Designing a minibinder against an AB hydrolase-1 domain-containing protein

How does a small protein hold onto a surface that mixes oily side chains with positive charges? Nonpolar groups gain from being buried, whereas arginine and lysine give up water reluctantly unless they find a polar partner. This site on an AB hydrolase-1 domain-containing protein from Hypocreomycetidae presents both kinds across its helices, strands and loops.

The target sequence, which may be one domain of the protein, is: MTKSRKSTVNVPHLGGIDAAYLMPEALDNSKPTLILIHGFMMSSEVYDKHYNSTFLKERVNLIGIDLLGHGETRTKNETFTYWDSAIMGLQVMEALGVKRSFVLGTSQGGWVAARMCLLAPDKVRVIR

The starting binder, 63 residues long, is: MELLFLATEDQVERVEELAGDGIQVAQEPPDPDGEPPPFLIVIEPDHPKYEELEALAERLAEE

A model of the two together, with the target as the first chain:
């Protein structure tokens, strides 16, 4: 049985979320970070071209997050909104020691990214 | 895939001079005690000067 490429971190929102993420290389504190948020019915693998870009990886930390209800992210709570995924994303940043990040999102991911920026404008800049 | 690359403020000016419109420039939120944070430039594949901008980005990355 092949192991998942994804890591998980437990964050406190909604009484506990096992947030799954793809991080192709260990965080390097000398590099800025780009968080990648997938769209509706997708998962963090949608950004495989980014994870495989040597040019990009040499210059930024890449973290793709599986949103609530998608991929390998798990929670006991069955009721959540885009705001809950945004709070989860910010808590993943805190858990990984990422103090500031760019966030790229497509479709639903763009709504989550925008909400992250609204909640924490001192930590997040959205790119579309 | 879009073209994503980091730039200093001076490098942003050079990219904007070549690109004109149709690019996105964002800057990481500042650390009040740190140096100015870098810029991220995003260029869509359908930009009319995409190939020239890609070549410029590669050169800038080596500075």
């Amino acid at each position: 049985m092949t192991k998942s490429r994804k890591s998980t971190v437990n964050v406190p929102h909604l009484g506990g979320i096992d947030a799954a993420y793809l991080m192709p290389e260990a965080l390097d504190n000398s590099k800025p970070t780009l968080i990648l948020i997938h769209g509706f019915m997708m998962s963090s693998e949608v950004y495989d071209k980014h994870y495989n870009s040597t040019f990009l990886k040499e210059r930024v930390n890449l973290i793709g997050i599986d949103l609530l209800g998608h991929g390998e992210t798990r929670t006991k709570n069955e009721t959540f909104t885009y705001w809950d995924s945004a709070i989860m994303g910010l808590q993943v940043m805190e858990a990984l020691g990422v103090k500031r990040s760019f966030v790229l999102g497509t479709s639903q991911g763009g709504w989550v990214a925008a909400r992250m920026c609204l909640l924490a404008p001192d930590k997040v800049r959205v790119i579309r | 895939m879009e073209l994503l690359f980091l730039a200093t403020e001076d490098q942003v000016e050079r990219v904007e001079e070549l690109a004109g419109d149709g690019i996105q420039v964002a800057q990481e939120p500042p650390d009040p005690d740190g140096e100015p944070p870098p810029f991220l430039i995003v260029i869509e594949p359908d930009h009319p000067k995409y190939e020239e901008l890609e070549a410029l980005a590669e050169r800038l990355a080596e500075e």

Nothing here is measured; every structure and every effect on binding is a model's prediction. Each mutant is made from the best design so far, called the incumbent, and is compared with it.

1. Binder Met1 rests against target Lys49 and His50, and binder Glu2 hydrogen-bonds to that histidine. Does a mutant with arginine in place of Met1 and threonine in place of Glu2 bind less well than the starting design? Yes, it is predicted to bind far less well, and the starting design stays. The mutant cannot be placed reliably on the target. Arginine may be repelled by Lys49, and threonine may be too short to reach His50, but the two effects cannot be separated.

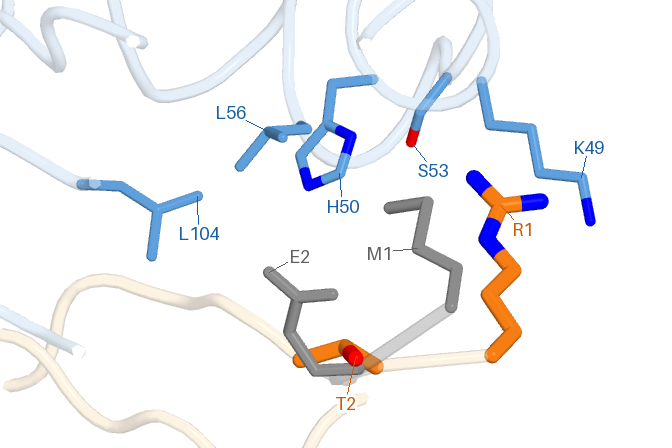
Arg1 and Thr2 are overlaid on the earlier pose near target Lys49 and His50, with old side chains gray, new ones orange and target residues blue. Each close-up shows one of several predicted models, with close polar atoms joined by dashes; the text follows the consensus of the predictions, so the two can differ.

2. Besides Glu2's bond to target His50, the binder has Ala61, in its second helix, lying against target Phe55 and Arg59. Do alanine in place of Glu2 and serine in place of Ala61 strengthen its hold? No, predicted binding gets much weaker, and no dependable complex emerges. Alanine cannot make the side-chain hydrogen bond, and serine brings a hydroxyl to a largely nonpolar contact. Either or both could be responsible.

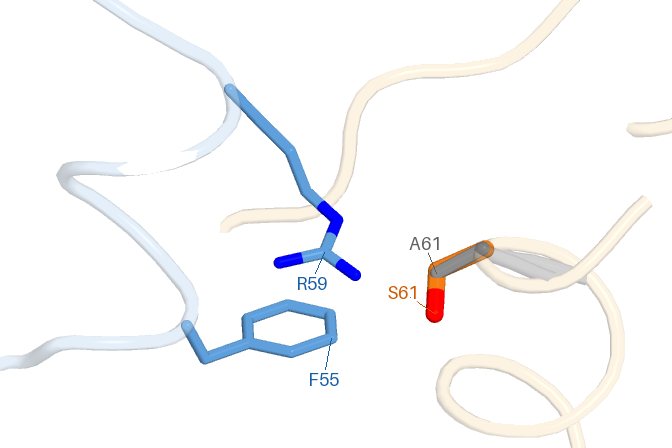
Serine in place of Ala61 is overlaid on the earlier pose beside target Phe55 and Arg59.

3. Phe5, on the binder's first strand, meets the ring of target Phe55. Before tyrosine in place of Phe5 goes on an order sheet, is it expected to hurt binding? Yes, predicted binding suffers badly. The binder's position becomes uncertain. Tyrosine adds only a hydroxyl, which suggests that this spot lacks either room or a partner for a polar group.

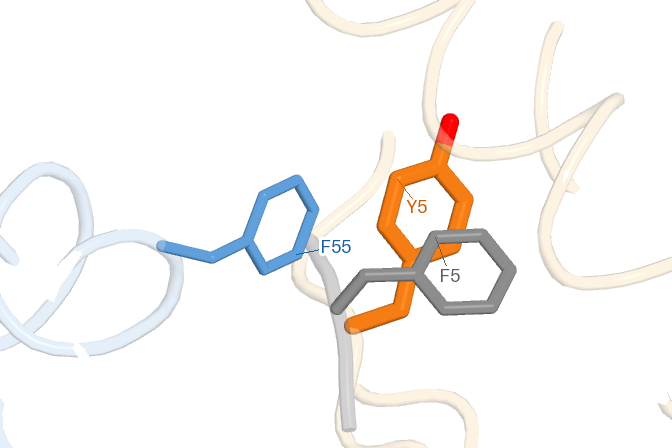
Tyrosine in place of Phe5 is overlaid on the earlier pose beside target Phe55.

4. The incumbent still pairs its Phe5 with target Phe55. Put plainly, does leucine in place of Phe5 help or harm? It harms predicted binding, though less severely than tyrosine. Again there is no trustworthy placement. Leucine keeps the position nonpolar but probably cannot match the broad contact between two aromatic rings.

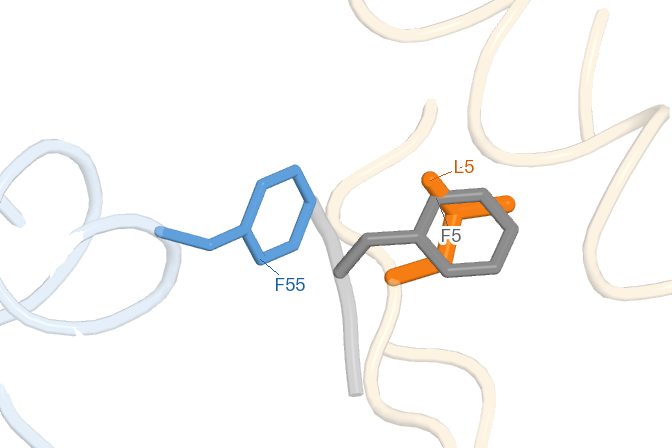
Leucine in place of Phe5 is shown with target Phe55.

5. Pro38, in a binder loop, sits against target Pro32. Would leucine in place of Pro38 make a better or a worse binder? A better one, the model predicts, and this mutant becomes the incumbent. Leu38 only grazes target Pro32 and Phe102, but contacts shift elsewhere. Binder Ala26 now meets target Ile127, while target Arg100 gains a salt bridge from binder Glu28 and a backbone hydrogen bond from binder Pro29. The binder loses Gln24's contact with target Ile127, Pro29's with target Asp122, and Asp31's salt bridge to Arg100. Replacing a rigid proline may let the binder settle differently, so the benefit could be indirect.

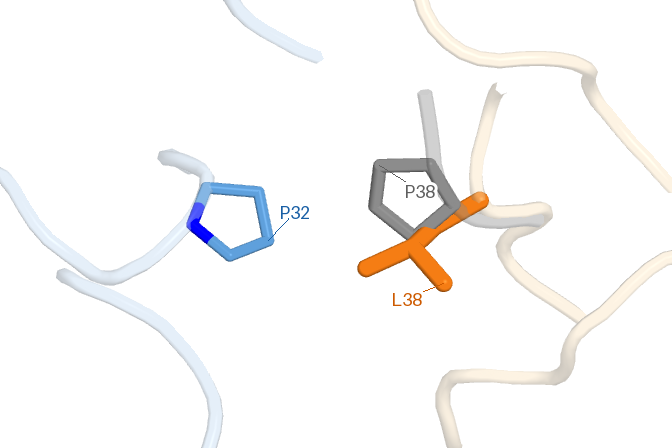
Leucine in place of Pro38 is shown with target Pro32.

6. Binder Glu35 lies in a loop with no lasting target contact, and Val42, on the third strand, touches target Ile127. Does a mutant with serine in place of Glu35 and leucine in place of Val42 bind less well than the incumbent? No, it is predicted to bind far better, and both substitutions carry forward alongside Leu38. Ser35 also lacks a steady partner, but Leu42 reaches target Arg128 as well as Ile127, and binder Asp31 regains its salt bridge to target Arg100. Leucine's longer reach is a plausible explanation, although the paired change leaves the credit unassigned.

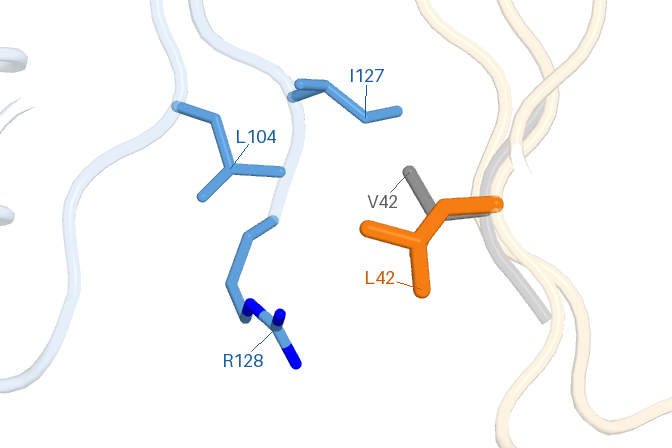
Leucine in place of Val42 is shown with target Leu104, Ile127 and Arg128.

7. Binder Gln27, on the second strand, brushes target Phe102 and Arg125. The loop residue after it, Glu28, forms a salt bridge with target Arg100 and leans on Phe102. Do isoleucine in place of Gln27 and valine in place of Glu28 strengthen the hold? No, computed binding is much weaker, with no clear bound arrangement. Losing the charge opposite Arg100 is a likely cause, though isoleucine may contribute.

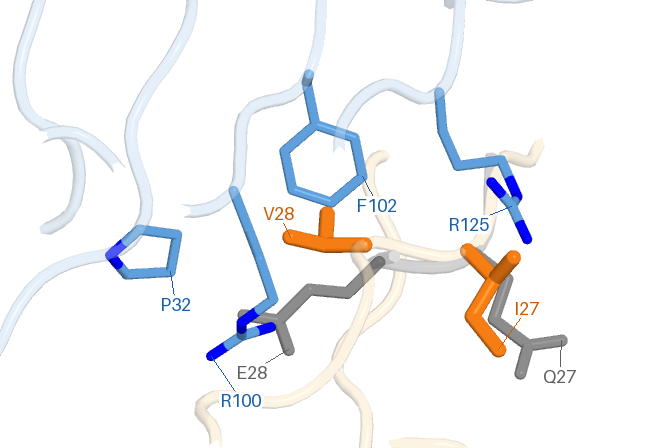
Ile27 and Val28 are overlaid on the earlier pose near target Arg100, Phe102 and Arg125.

8. Phe39, on the binder's third strand, makes only glancing contact with target Phe102. Before ordering valine in place of Phe39, should we expect it to hurt? Yes, modelled binding suffers greatly. Val39 has no steady target contact, binder Glu28 and Pro29 lose their polar links to target Arg100, and binder Leu40 parts from target Leu34. The large ring may brace the binder so that other residues line up with their partners.

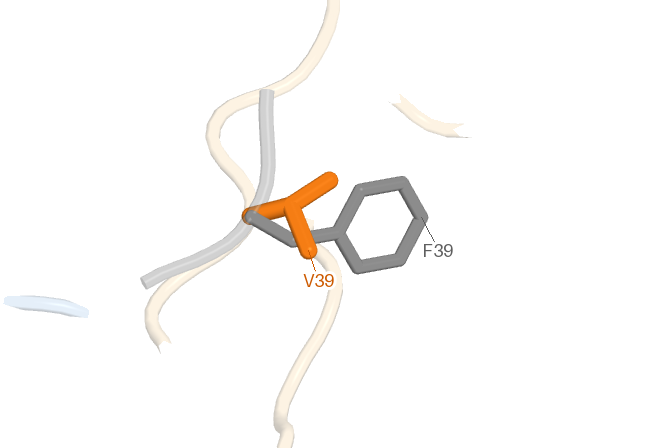
Valine in place of Phe39 is shown with the old binder overlaid on the new pose and no target residue near enough to draw.

9. Binder Leu42 lies against target Ile127 and Arg128. Does alanine in place of Leu42 help or harm? It harms predicted binding severely, and the model finds no convincing way to seat the mutant. A lone methyl group probably falls short of the surface that leucine covers.

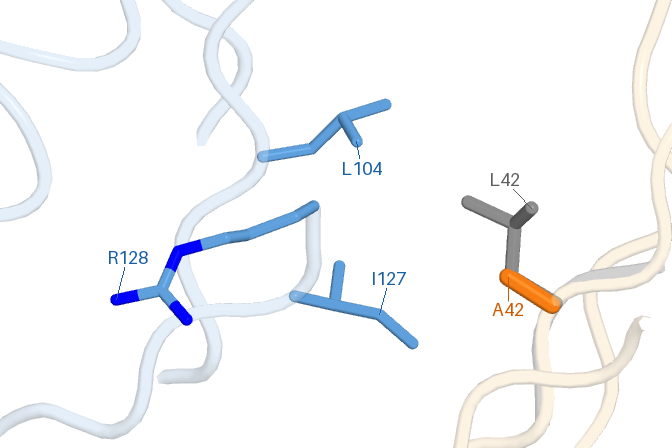
Alanine in place of Leu42 is shown with target Leu104, Ile127 and Arg128.

10. Leu6, on the binder's first strand, nestles among target Pro32, Arg59 and Val60, while binder Leu38 skims target Pro32 and Phe102. Would methionine in place of both Leu6 and Leu38 give a better or a worse binder? The prediction is a far worse one, whose contacts cannot be read with confidence. Flexible methionine may fit less snugly than branched leucine, but neither position can be singled out.

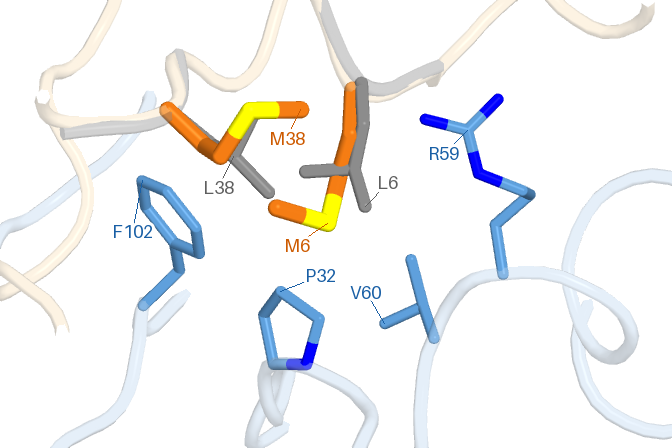
Met6 and Met38 are overlaid on the earlier pose near target Pro32, Arg59, Val60 and Phe102.

11. Leu40, on the binder's third strand, sits among target Leu34, Phe102 and Ile127. Does the mutant with tyrosine in place of Leu40 bind less well than the incumbent? Yes, far less well in the prediction, and its placement is unresolved. This nonpolar patch probably has trouble accommodating a bulkier ring tipped with a hydroxyl.

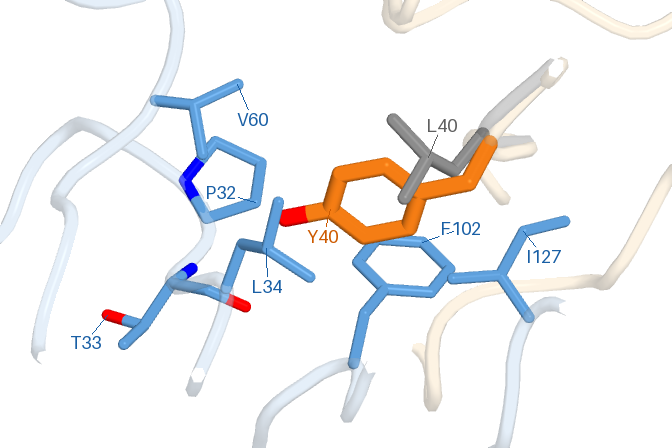
Tyrosine in place of Leu40 is overlaid on the earlier pose near target Leu34, Phe102 and Ile127.

12. Binder Glu28 pairs with target Arg100 and rests on target Phe102. Does valine in place of Glu28, this time alone, strengthen the hold? No, predicted binding weakens sharply, without a reliable complex. This substitution is therefore damaging even without isoleucine at binder position 27. Short, uncharged valine presumably cannot make up for the salt bridge.

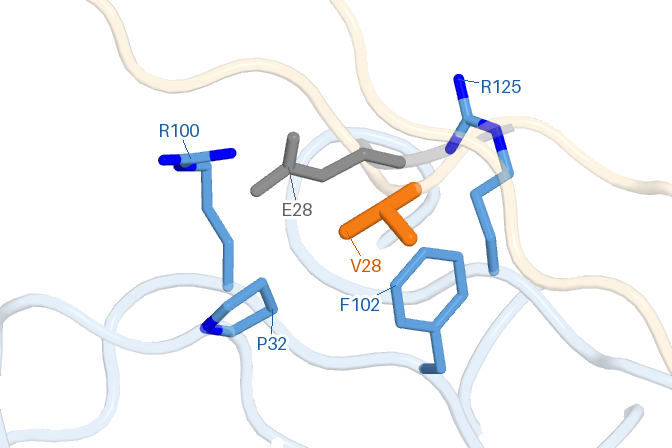
Valine in place of Glu28 is overlaid on the earlier pose near target Arg100 and Phe102.

13. Binder Glu28 offers a charge to target Arg100 and a packing surface to target Phe102. Before glutamine in place of Glu28 is ordered, is it expected to hurt? Yes, computed binding suffers heavily. Gln28 keeps the Phe102 contact but loses the salt bridge. Binder Leu40 also leaves target Leu34, while binder Gln27 gains a backbone hydrogen bond to target Arg125. Because glutamine has nearly the shape of glutamate, the result points to the negative charge as what matters.

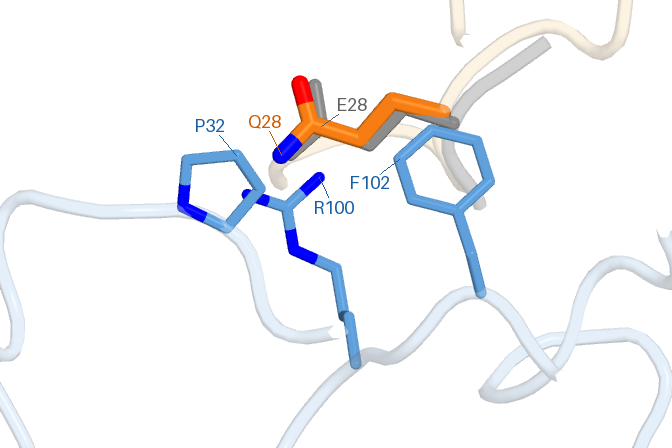
Glutamine in place of Glu28 is shown with target Pro32, Arg100 and Phe102.

14. Asp31, in the same binder loop, also touches target Arg100 and forms a salt bridge with it. In plain terms, does alanine in place of Asp31 help or harm? It helps predicted binding, and the mutant becomes the incumbent. Ala31 has only a faint contact with Arg100, so the contacts do not explain the gain. Perhaps a second carboxylate adds little once binder Glu28 engages that arginine, yet still pays the cost of shedding water.

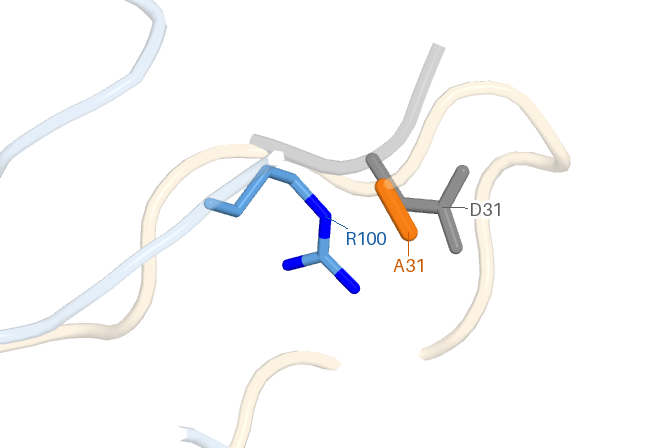
Alanine in place of Asp31 is shown with target Arg100.

15. Binder Glu28, still against target Phe102, now supplies the only salt bridge to target Arg100. Would leucine in place of Glu28 make a better or a worse binder? A far worse one, by prediction, with no settled position on the target. As with valine and glutamine, the missing charge is the likely reason, and extra nonpolar surface does not appear to compensate.

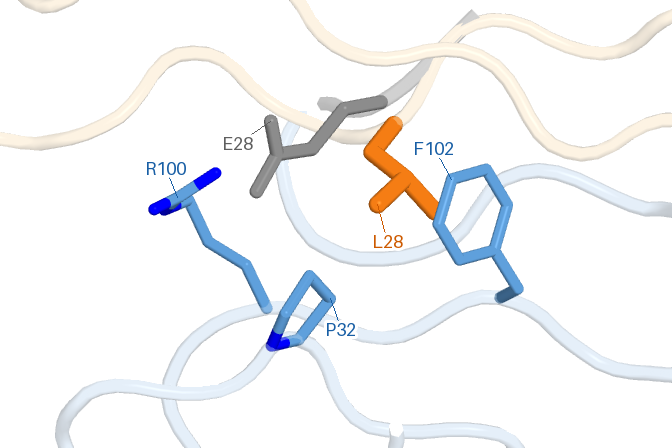
Leucine in place of Glu28 is overlaid on the earlier pose near target Pro32, Arg100 and Phe102.

16. Binder Leu42 spans target Ile127 and Arg128. Does the mutant with methionine in place of Leu42 bind less well than the incumbent? No, it is predicted to bind about as well, and the incumbent keeps leucine. Met42 retains both contacts and adds target Leu104. Binder Gln24 gains contact with Ile127 but loses its hydrogen bond to the backbone of Arg128. Taken with valine and alanine, this suggests that nonpolar reach matters more here than exact shape.

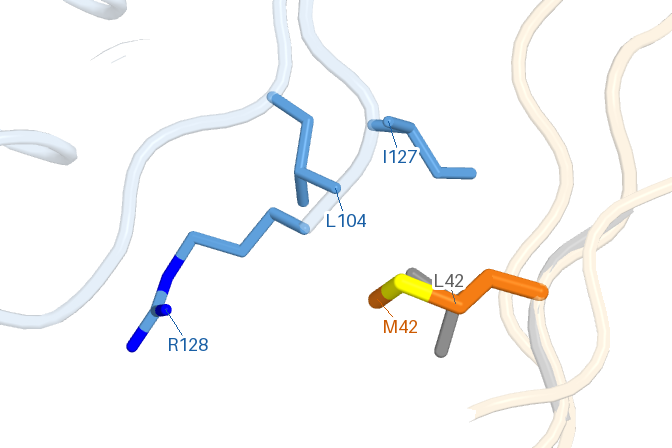
Methionine in place of Leu42 is shown with target Leu104, Ile127 and Arg128.

17. The binder's loop residue Pro29 makes a backbone hydrogen bond to target Arg100 and tucks against that residue and target Ser101, Lys123, Val124 and Arg125. Does arginine in place of Pro29 strengthen the hold? No, modelled binding becomes much weaker. Arg29 touches target Arg100, Asp122 and Arg125, but the hydrogen bond and the other contacts are gone, and its positive charge lies close to that of Arg125. Repulsion and the loss of proline's compact fit probably both contribute.

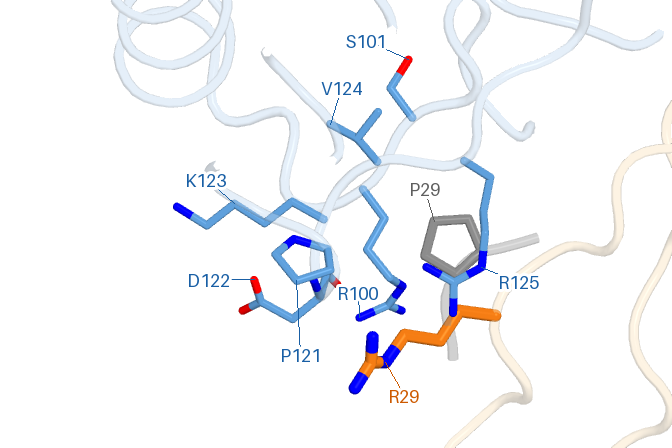
Arginine in place of Pro29 is shown with target Arg100, Ser101, Asp122, Lys123, Val124 and Arg125.

The best design overall is mutant 14, which carries alanine in place of Asp31, serine in place of Glu35, leucine in place of Pro38 and leucine in place of Val42. It is predicted to bind far better than the starting design, and its interface is modelled with confidence.

Its sequence is: MELLFLATEDQVERVEELAGDGIQVAQEPPAPDGSPPLFLILIEPDHPKYEELEALAERLAEE

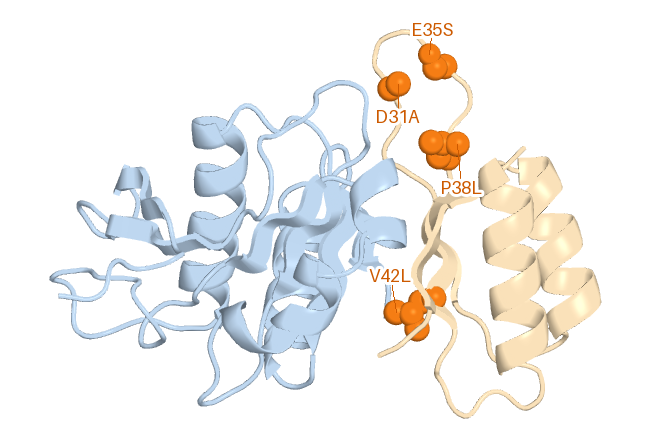
The final complex is shown with the target pale blue, the binder pale orange and the side chains that differ from the start as orange spheres.

What does this target want from a binder? The predictions favor closely fitted nonpolar side chains: leucine at binder position 40 against target Leu34, Phe102 and Ile127, leucine or methionine at position 42 against target Ile127 and Arg128, and phenylalanine at position 5 against target Phe55. Binder Leu4, Leu6, Ala26 and Ala61 extend this surface, though none is tested alone.

Around target Arg100, the predictions favor a negative glutamate at binder position 28 and a compact proline at 29, with alanine preferred to a second acid at 31. In the final model, binder Glu2 and Glu44 also form salt bridges with target Arg128, but their individual worth is unknown. Binder Leu38 and Phe39 are favored despite little direct contact, possibly because they position other residues.

The predictions argue against removing the charge at binder position 28, putting tyrosine at 5 or 40, shrinking the side chains at 5, 39 or 42, and bringing arginine to position 29 beside the target's own positive charges. They also disfavor the paired substitutions tried at binder positions 1 and 2, 2 and 61, and 6 and 38, so the cautious choice is to keep the final design's residues there.